User: The target is the nucleotide exchange factor GrpE from Actinomycetes: MSGTEQGGTASDHAVETTLETTIADELLDQALAERRALVQLCLYALDRARSAGVVERLEEGLAAIGVTAVRPDGERFDPSRHEAGGTVPTPDASLDGVVAETEVVGFADRGRTLRAPIVTVYTAR

The starting nanobody is: EVQLVESGGGVVQPGGSLRLSCVASRIDYSLDIAAWYRQTPGNQRDWLATILDSGTTYYADSVKGRFTVSRDNAKNTVYLQMNSLRPEDTALYYCRDDPNRYWGQGTLVTVSS

Predicted structure:
């Protein structure tokens, strides 16, 4: 319970309100930084998980806080949002520039990219 | 070890044009997916354009319509034609072979009167 028994002039109230806002902002900044650090640890663990069940559980937990997996298989390759890790030739011209496979899953945090997926891209030959 | 060599940078007036080139240092190395980036001091590299070995191209919105990426597979060379240059295009320009993550050393483009 915070102590708010200070004097009631407009100047005193403005000073107290400013200090309380500053402290709240600092605590929020710290919590967001710690959240980002924990998310990065989860991604590190996810990349090294040896079982599909562990991967699924990490992804579910991340999704619950707004950190969602990005697997653009079958979508058009978009170099602004995807990294190419390789190509696969195809005789089908309609597949040129289509993502064949996600090699490393990407992640977004409430719509902001944390890491781009690494994908294999079809190329027409 | 493969090095990518960018060339064609220089000083140009606003509204001018430059053509950049990117070639691998080894004749037996082929560029699969080639991309151009640029960087100003203190900032991350910005993606500009990508070209697949099929010839399909992609452009960032900031340069679409002004920049054209092309390739000559016989010469193992990728080009960036830059038209209607603006002072904000001043940067160090890099090419990259995306599947293999090779960077060039960059070529400086300065757009100023």
């Amino acid at each position: 319970m915070s102590g708010t028994e200070q004097g009631g002039t407009a100047s005193d109230h403005a000073v107290e309100t400013t200090l309380e806002t500053t402290i709240a902002d600092e605590l929020l900044d710290q919590a967001l930084a710690e959240r980002r650090a924990l998310v990065q640890l989860c991604l590190y663990a996810l990349d090294r998980a040896r079982s599909a069940g562990v991967v699924e559980r990490l992804e579910e937990g991340l999704a619950a806080i707004g950190v969602t997996a990005v697997r653009p298989d079958g979508e058009r390759f978009d170099p602004s949002r995807h990294e190419a890790g390789g190509t696969v030739p195809t005789p089908d011209a309609s597949l040129d520039g289509v993502v064949a496979e996600t090699e490393v899953v990407g992640f977004a945090d409430r719509g902001r990219t944390l890491r781009a997926p690494i994908v294999t891209v079809y190329t027409a030959r | 070890e493969v090095q990518l060599v960018e060339s064609g940078g220089g000083v140009v007036q606003p509204g001018g044009s430059l053509r950049l080139s990117c070639v691998a240092s080894r004749i037996d190395y082929s560029l699969d997916i080639a991309a151009w980036y640029r960087q100003t001091p203190g900032n991350q590299r910005d993606w500009l354009a990508t070209i697949l070995d099929s010839g399909t191209t992609y452009y960032a919105d900031s340069v679409k319509g002004r920049f054209t990426v092309s390739r000559d597979n016989a010469k193992n060379t990728v080009y960036l034609q830059m038209n209607s240059l603006r002072p904000e295009d001043t940067a160090l320009y890099y090419c990259r072979d995306d599947p293999n993550r090779y960077w060039g050393q960059g070529t400086l483009v300065t757009v100023s009167s």

Where do they meet?

Expert: Numbering sequentially along each chain, binder Trp47, Thr50, Leu52 and Tyr58 cover a target loop containing Phe77, Pro79 and Ser80. Binder Ile33 meets target Thr87, while Leu52 and Asp53 reach target Thr123. Binder Ser54 and Thr56 hydrogen-bond to target Asp96. All structures, gains and losses here are computed, not measured.

User: What does mutating binder Ile33 to Thr do?

Expert: It is expected to hurt greatly. In CDR1, Ile33 rests against target Thr87, and the smaller, polar threonine leaves no reliably modelled complex, perhaps because nonpolar contact is lost.

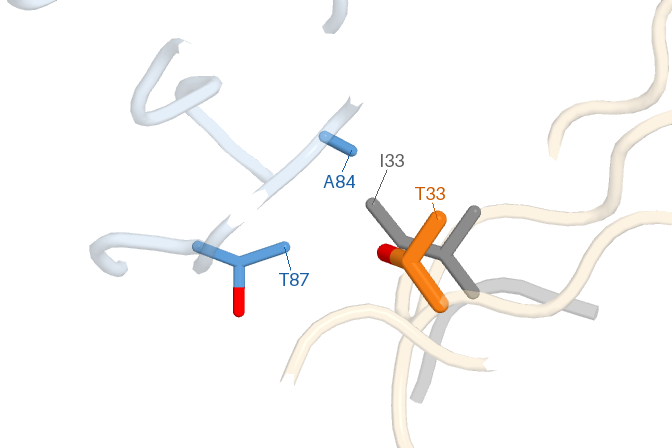
Ile33 to Thr, with the old side chain gray, the new one orange, and target Ala84 and Thr87 blue. Dashes in these pictures mark polar contacts in a single prediction; the text counts only contacts that most of the models share.

User: And Ser54 to Lys?

Expert: This mutant is inferior by the score. The CDR2 serine's hydrogen bond to target Asp96 disappears, and lysine only grazes target Pro89 and Thr123. The binder shifts, its Leu52 and Asp53 trading contacts with target Thr123 for Thr87.

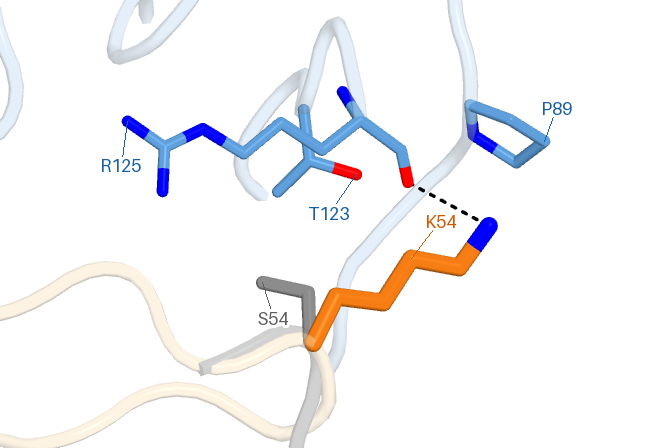
Ser54 to Lys near target Pro89, Thr123 and Arg125, with the old binder laid onto the new pose.

User: What about Thr50 to Asp?

Expert: It is far inferior to the baseline, still the starting design. Thr50 lies against target Pro79, and the mutant has no convincing placement. A charge is probably costly beside that nonpolar ring.

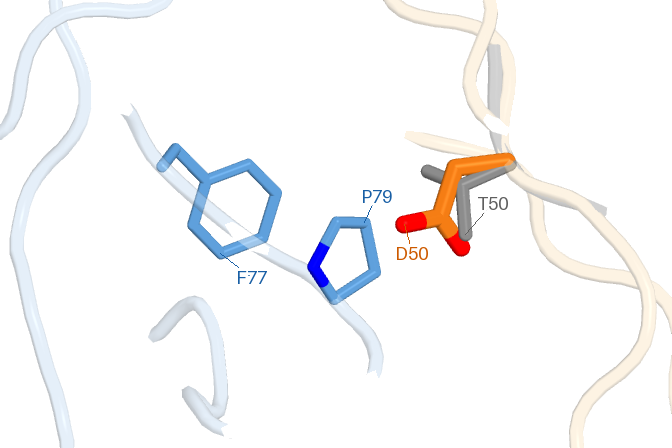
Thr50 to Asp, overlaid on the earlier pose, with target Phe77 and Pro79.

User: Leu52 to Ser together with Asp98 to His?

Expert: The pair should hurt badly. Leu52 contacts target Phe77 and Thr123, whereas Asp98 in CDR3 only brushes target Ala84. Losing leucine's bulk may explain the uncertain docking, but neither mutation is isolated.

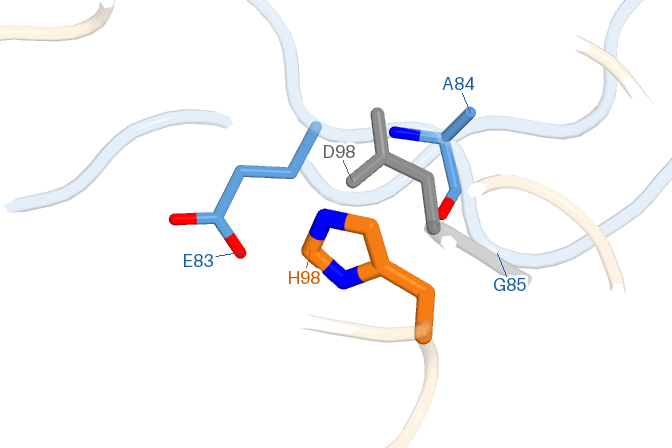
Asp98 to His beside target Glu83, Ala84 and Gly85.

User: How does Ile33 to Tyr fare?

Expert: By the score, it is much inferior. No dependable complex replaces the one with isoleucine against target Thr87. Since threonine also fares poorly, both size and polarity may matter.

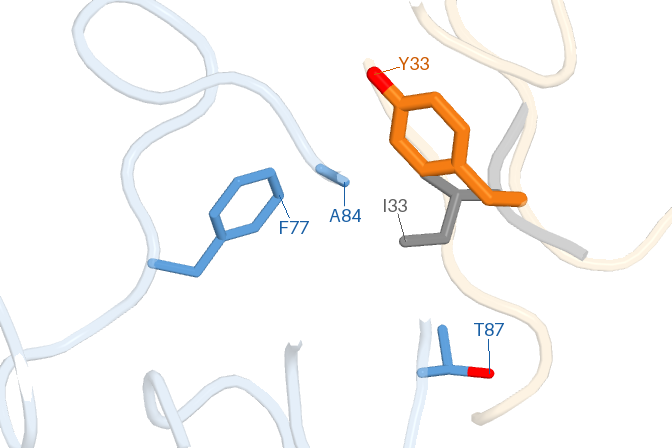
Ile33 to Tyr, overlaid on the earlier pose, with target Phe77, Ala84 and Thr87.

User: Thr50 to Asn?

Expert: This is expected to hurt severely, leaving the binding mode unresolved. Asparagine is neutral, so charge alone cannot explain both losses here. Threonine's methyl group may be what suits target Pro79.

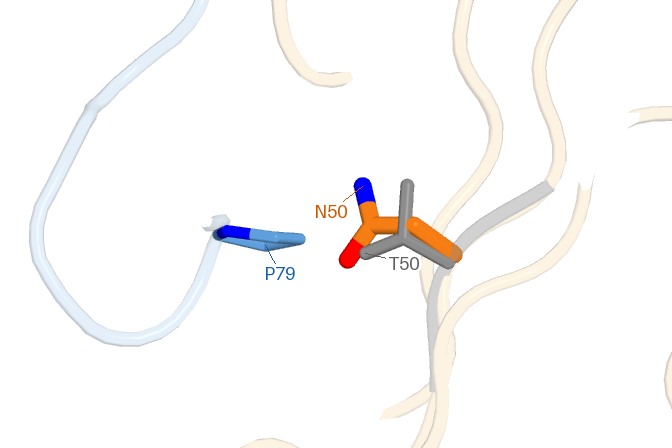
Thr50 to Asn beside target Pro79.

User: What happens with Tyr58 to His?

Expert: The mutant is far inferior. Tyrosine lies against target Phe77 and Pro79, and with histidine the binder cannot be placed reliably. A smaller, more polar ring probably covers this hydrophobic patch poorly.

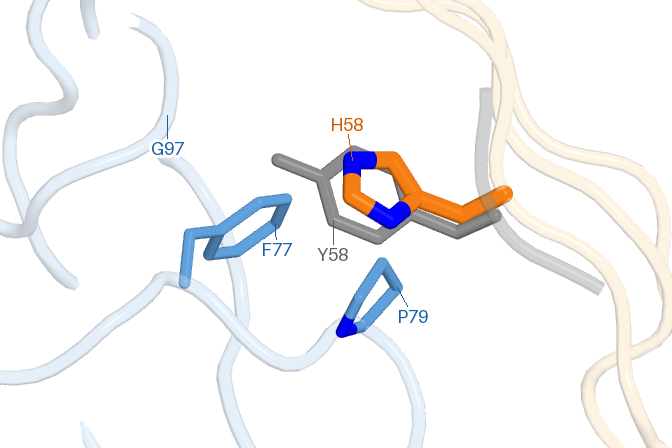
Tyr58 to His with target Phe77, Pro79 and Gly97.

User: Ser54 to Phe plus Tyr58 to Leu?

Expert: Together they are expected to hurt greatly. They remove a hydroxyl bonded to target Asp96 and an aromatic ring against target Phe77 and Pro79. Either loss could explain why no credible complex emerges.

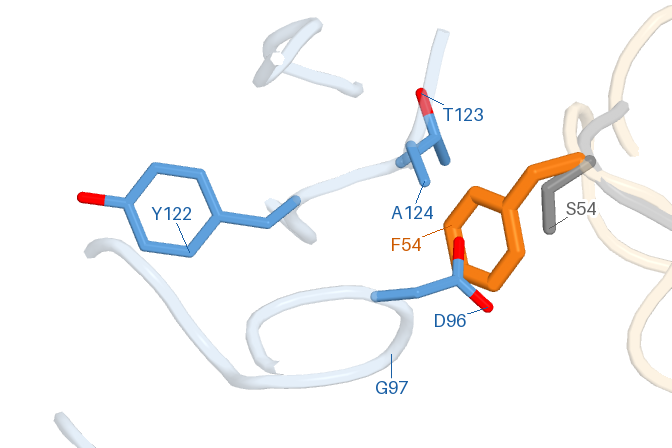
Ser54 to Phe, overlaid on the earlier pose, near target Asp96, Tyr122 and Thr123.

User: Ile33 to Tyr with Pro99 to Val?

Expert: The score puts this far below the baseline. Pro99 only skims target Ala84, Gly85 and Gly86, and valine there does not rescue the replacement of isoleucine against target Thr87. Placement is again uncertain.

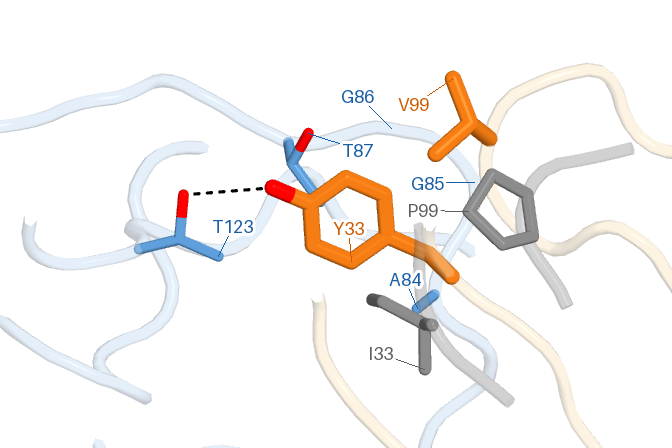
Ile33 to Tyr and Pro99 to Val, with target Ala84 through Thr87 and Thr123.

User: Ile33 to Trp with Thr56 to Ser?

Expert: This mutant is also much inferior, with no trustworthy arrangement. Tryptophan may crowd target Thr87, while serine keeps a hydroxyl like the one bonded to target Asp96, but their effects cannot be separated.

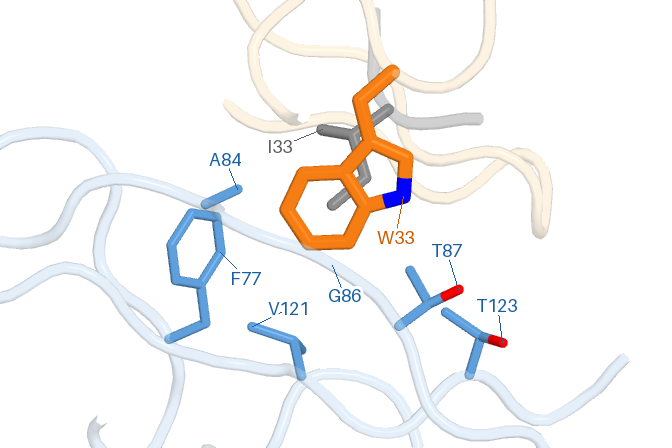
Ile33 to Trp near target Phe77, Thr87, Val121 and Thr123.

User: Asp32 to Glu and Arg101 to Lys?

Expert: These are expected to help, and both enter the baseline. Arg101 only grazes target Glu83 and Ile118, whereas lysine forms a salt bridge with Glu83. Asp32 has no steady partner, and glutamate just reaches target Thr87. The salt bridge is a plausible cause, though it is not isolated.

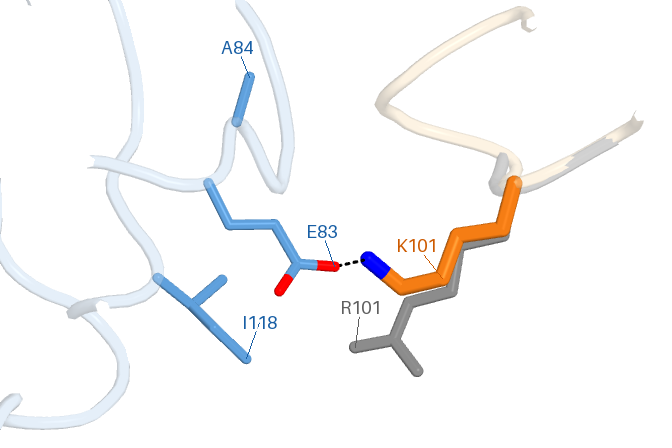
Arg101 to Lys with target Glu83, Ala84 and Ile118.

User: Asp53 to Leu and Pro99 to His?

Expert: The pair is inferior to the new baseline. Leucine gives up aspartate's hydrogen bond to target Thr123 and salt bridge to target Arg125, and binder Leu52 leaves target Phe77 and Thr123. Histidine keeps proline's contact with target Gly86 and adds Thr87. That and other gains, including a salt bridge from binder Glu32 to target Arg125, apparently do not compensate.

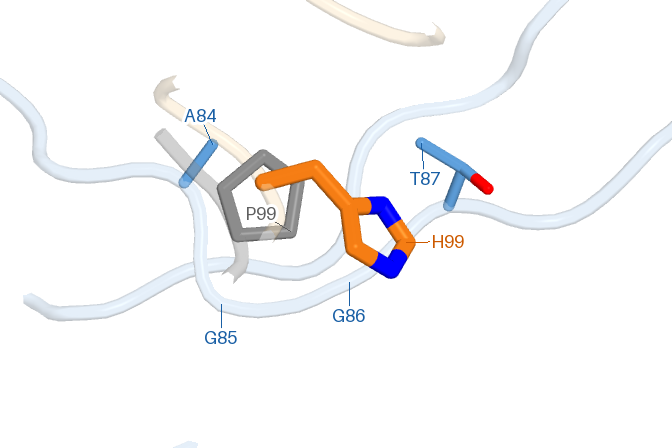
Pro99 to His along target Ala84, Gly85, Gly86 and Thr87.

User: What about Tyr58 to Phe?

Expert: It is superior by the score and is carried forward. Both rings contact target Phe77 and Pro79, so the contacts alone do not explain the gain. The hydroxyl may simply be unhelpful beside this nonpolar patch.

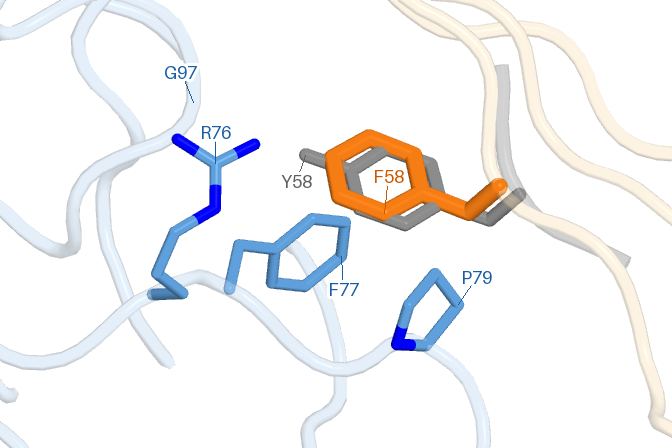
Tyr58 to Phe with target Arg76, Phe77, Pro79 and Gly97.

User: Ser54 to Ile with Phe58 to Ile?

Expert: They should hurt greatly, and the docking becomes unreliable. Isoleucine's side chain can neither hydrogen-bond to target Asp96 nor offer a flat ring to target Phe77 and Pro79. Either mutation could be responsible.

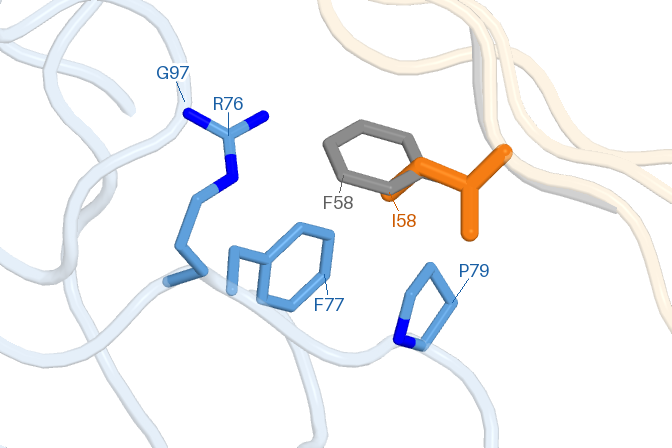
Phe58 to Ile, overlaid on the earlier pose, with target Arg76, Phe77 and Pro79.

User: Leu52 to Phe and Thr56 to Lys?

Expert: This mutant is far inferior, with no clear binding mode. In the baseline, Leu52 touches target Thr123 and Thr56 bonds to target Asp96. Phenylalanine may be too bulky, or lysine too long despite its complementary charge.

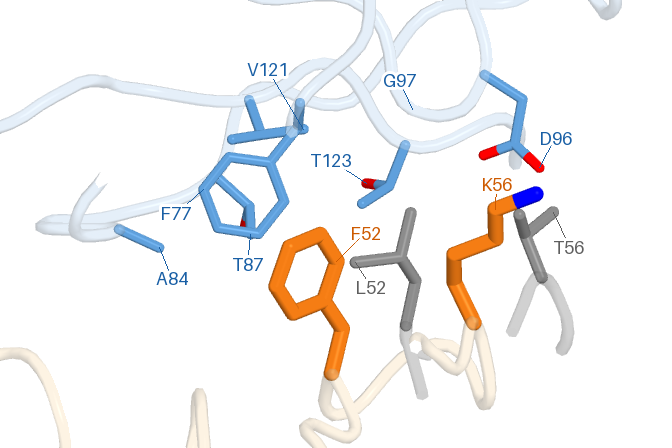
Leu52 to Phe and Thr56 to Lys near target Phe77, Asp96 and Thr123.

User: Ser54 to Met?

Expert: Methionine is expected to hurt substantially. It loses serine's bond to target Asp96 and finds no steady partner. Neighbouring binder Asp53 also loses its hydrogen bond and packing with target Thr123.

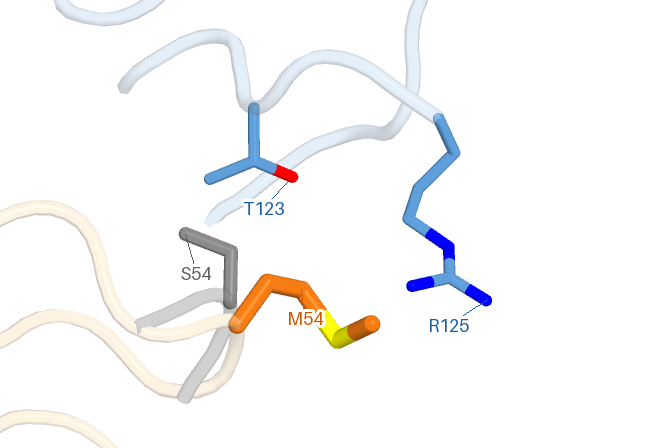
Ser54 to Met near target Thr123 and Arg125, with the old binder laid onto the new pose.

User: And Ser54 to Asn?

Expert: It is much inferior by the score. Asparagine can donate hydrogen bonds, yet no dependable complex results. Reaching target Asp96 seems to require serine's small size and geometry as well as polarity.

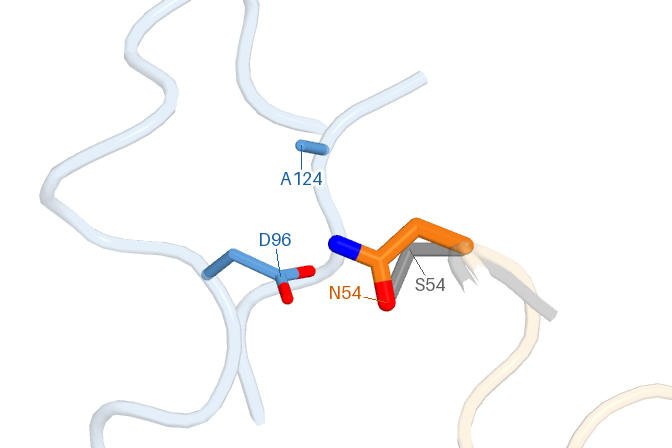
Ser54 to Asn, overlaid on the earlier pose, with target Asp96 and Ala124.

User: Asp53 to Val with Pro99 to Leu?

Expert: This pair is expected to help, and both are kept. Valine stays against target Thr123 without aspartate's hydrogen bond. Leucine extends proline's contact with target Gly85 and Gly86 to Ala84, while binder Lys101 gains packing against target Glu83 and a hydrogen bond to the Ala84 backbone.

Binder Glu32 loses a hydrogen bond to target Thr87, binder Leu52 its contact with target Thr123, and binder Arg96 a salt bridge to target Glu83. A closer CDR3 fit may outweigh these losses, but neither mutation can be credited alone.

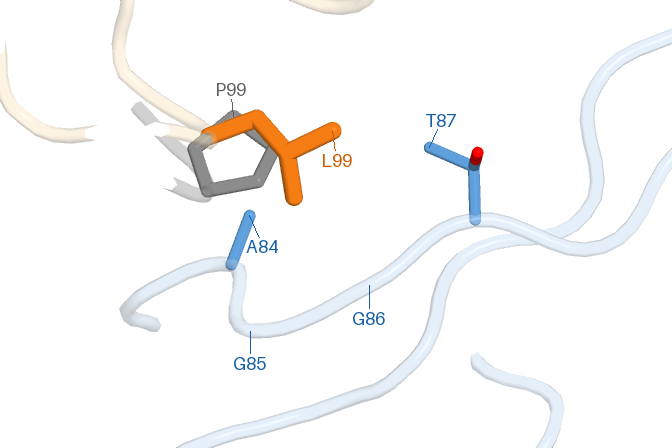
Pro99 to Leu along target Ala84, Gly85, Gly86 and Thr87.

User: Which design is best overall?

Expert: The one carrying Asp32 to Glu, Asp53 to Val, Tyr58 to Phe, Pro99 to Leu and Arg101 to Lys: EVQLVESGGGVVQPGGSLRLSCVASRIDYSLEIAAWYRQTPGNQRDWLATILVSGTTFYADSVKGRFTVSRDNAKNTVYLQMNSLRPEDTALYYCRDDLNKYWGQGTLVTVSS

It is far superior to the start by the score, and its interface is confidently predicted.

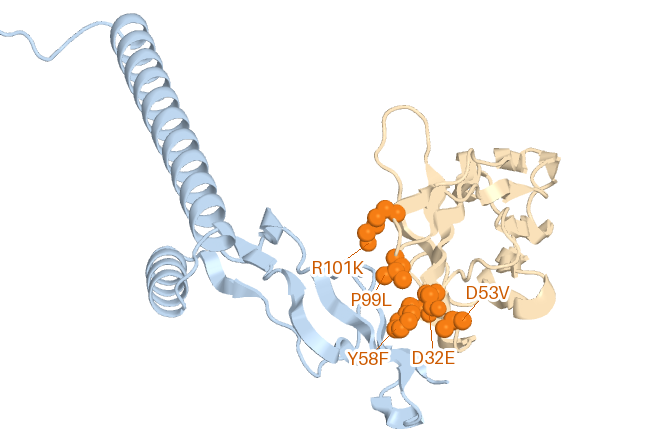
The final complex, with the target pale blue, the binder pale orange and mutated side chains as orange spheres.

User: What does this target want from a binder?

Expert: The predictions favor nonpolar cover for target Phe77 and Pro79, with binder Phe58 over both and Trp47 and Thr50 against the proline. They favor small hydroxyl side chains, binder Ser54 and Thr56, facing target Asp96, and binder Ile33 against target Thr87. Supported only by paired mutations are binder Val53 at target Thr123, Leu99 along target Ala84 to Gly86, and the positive Lys101 beside target Glu83.

On the binder, they disfavor larger residues at 54, polar or aromatic replacements at 33, Asp or Asn at 50, and His at 58. Aliphatic residues at 58 and replacements at 52 or 56 also look risky, though each appears only alongside another mutation.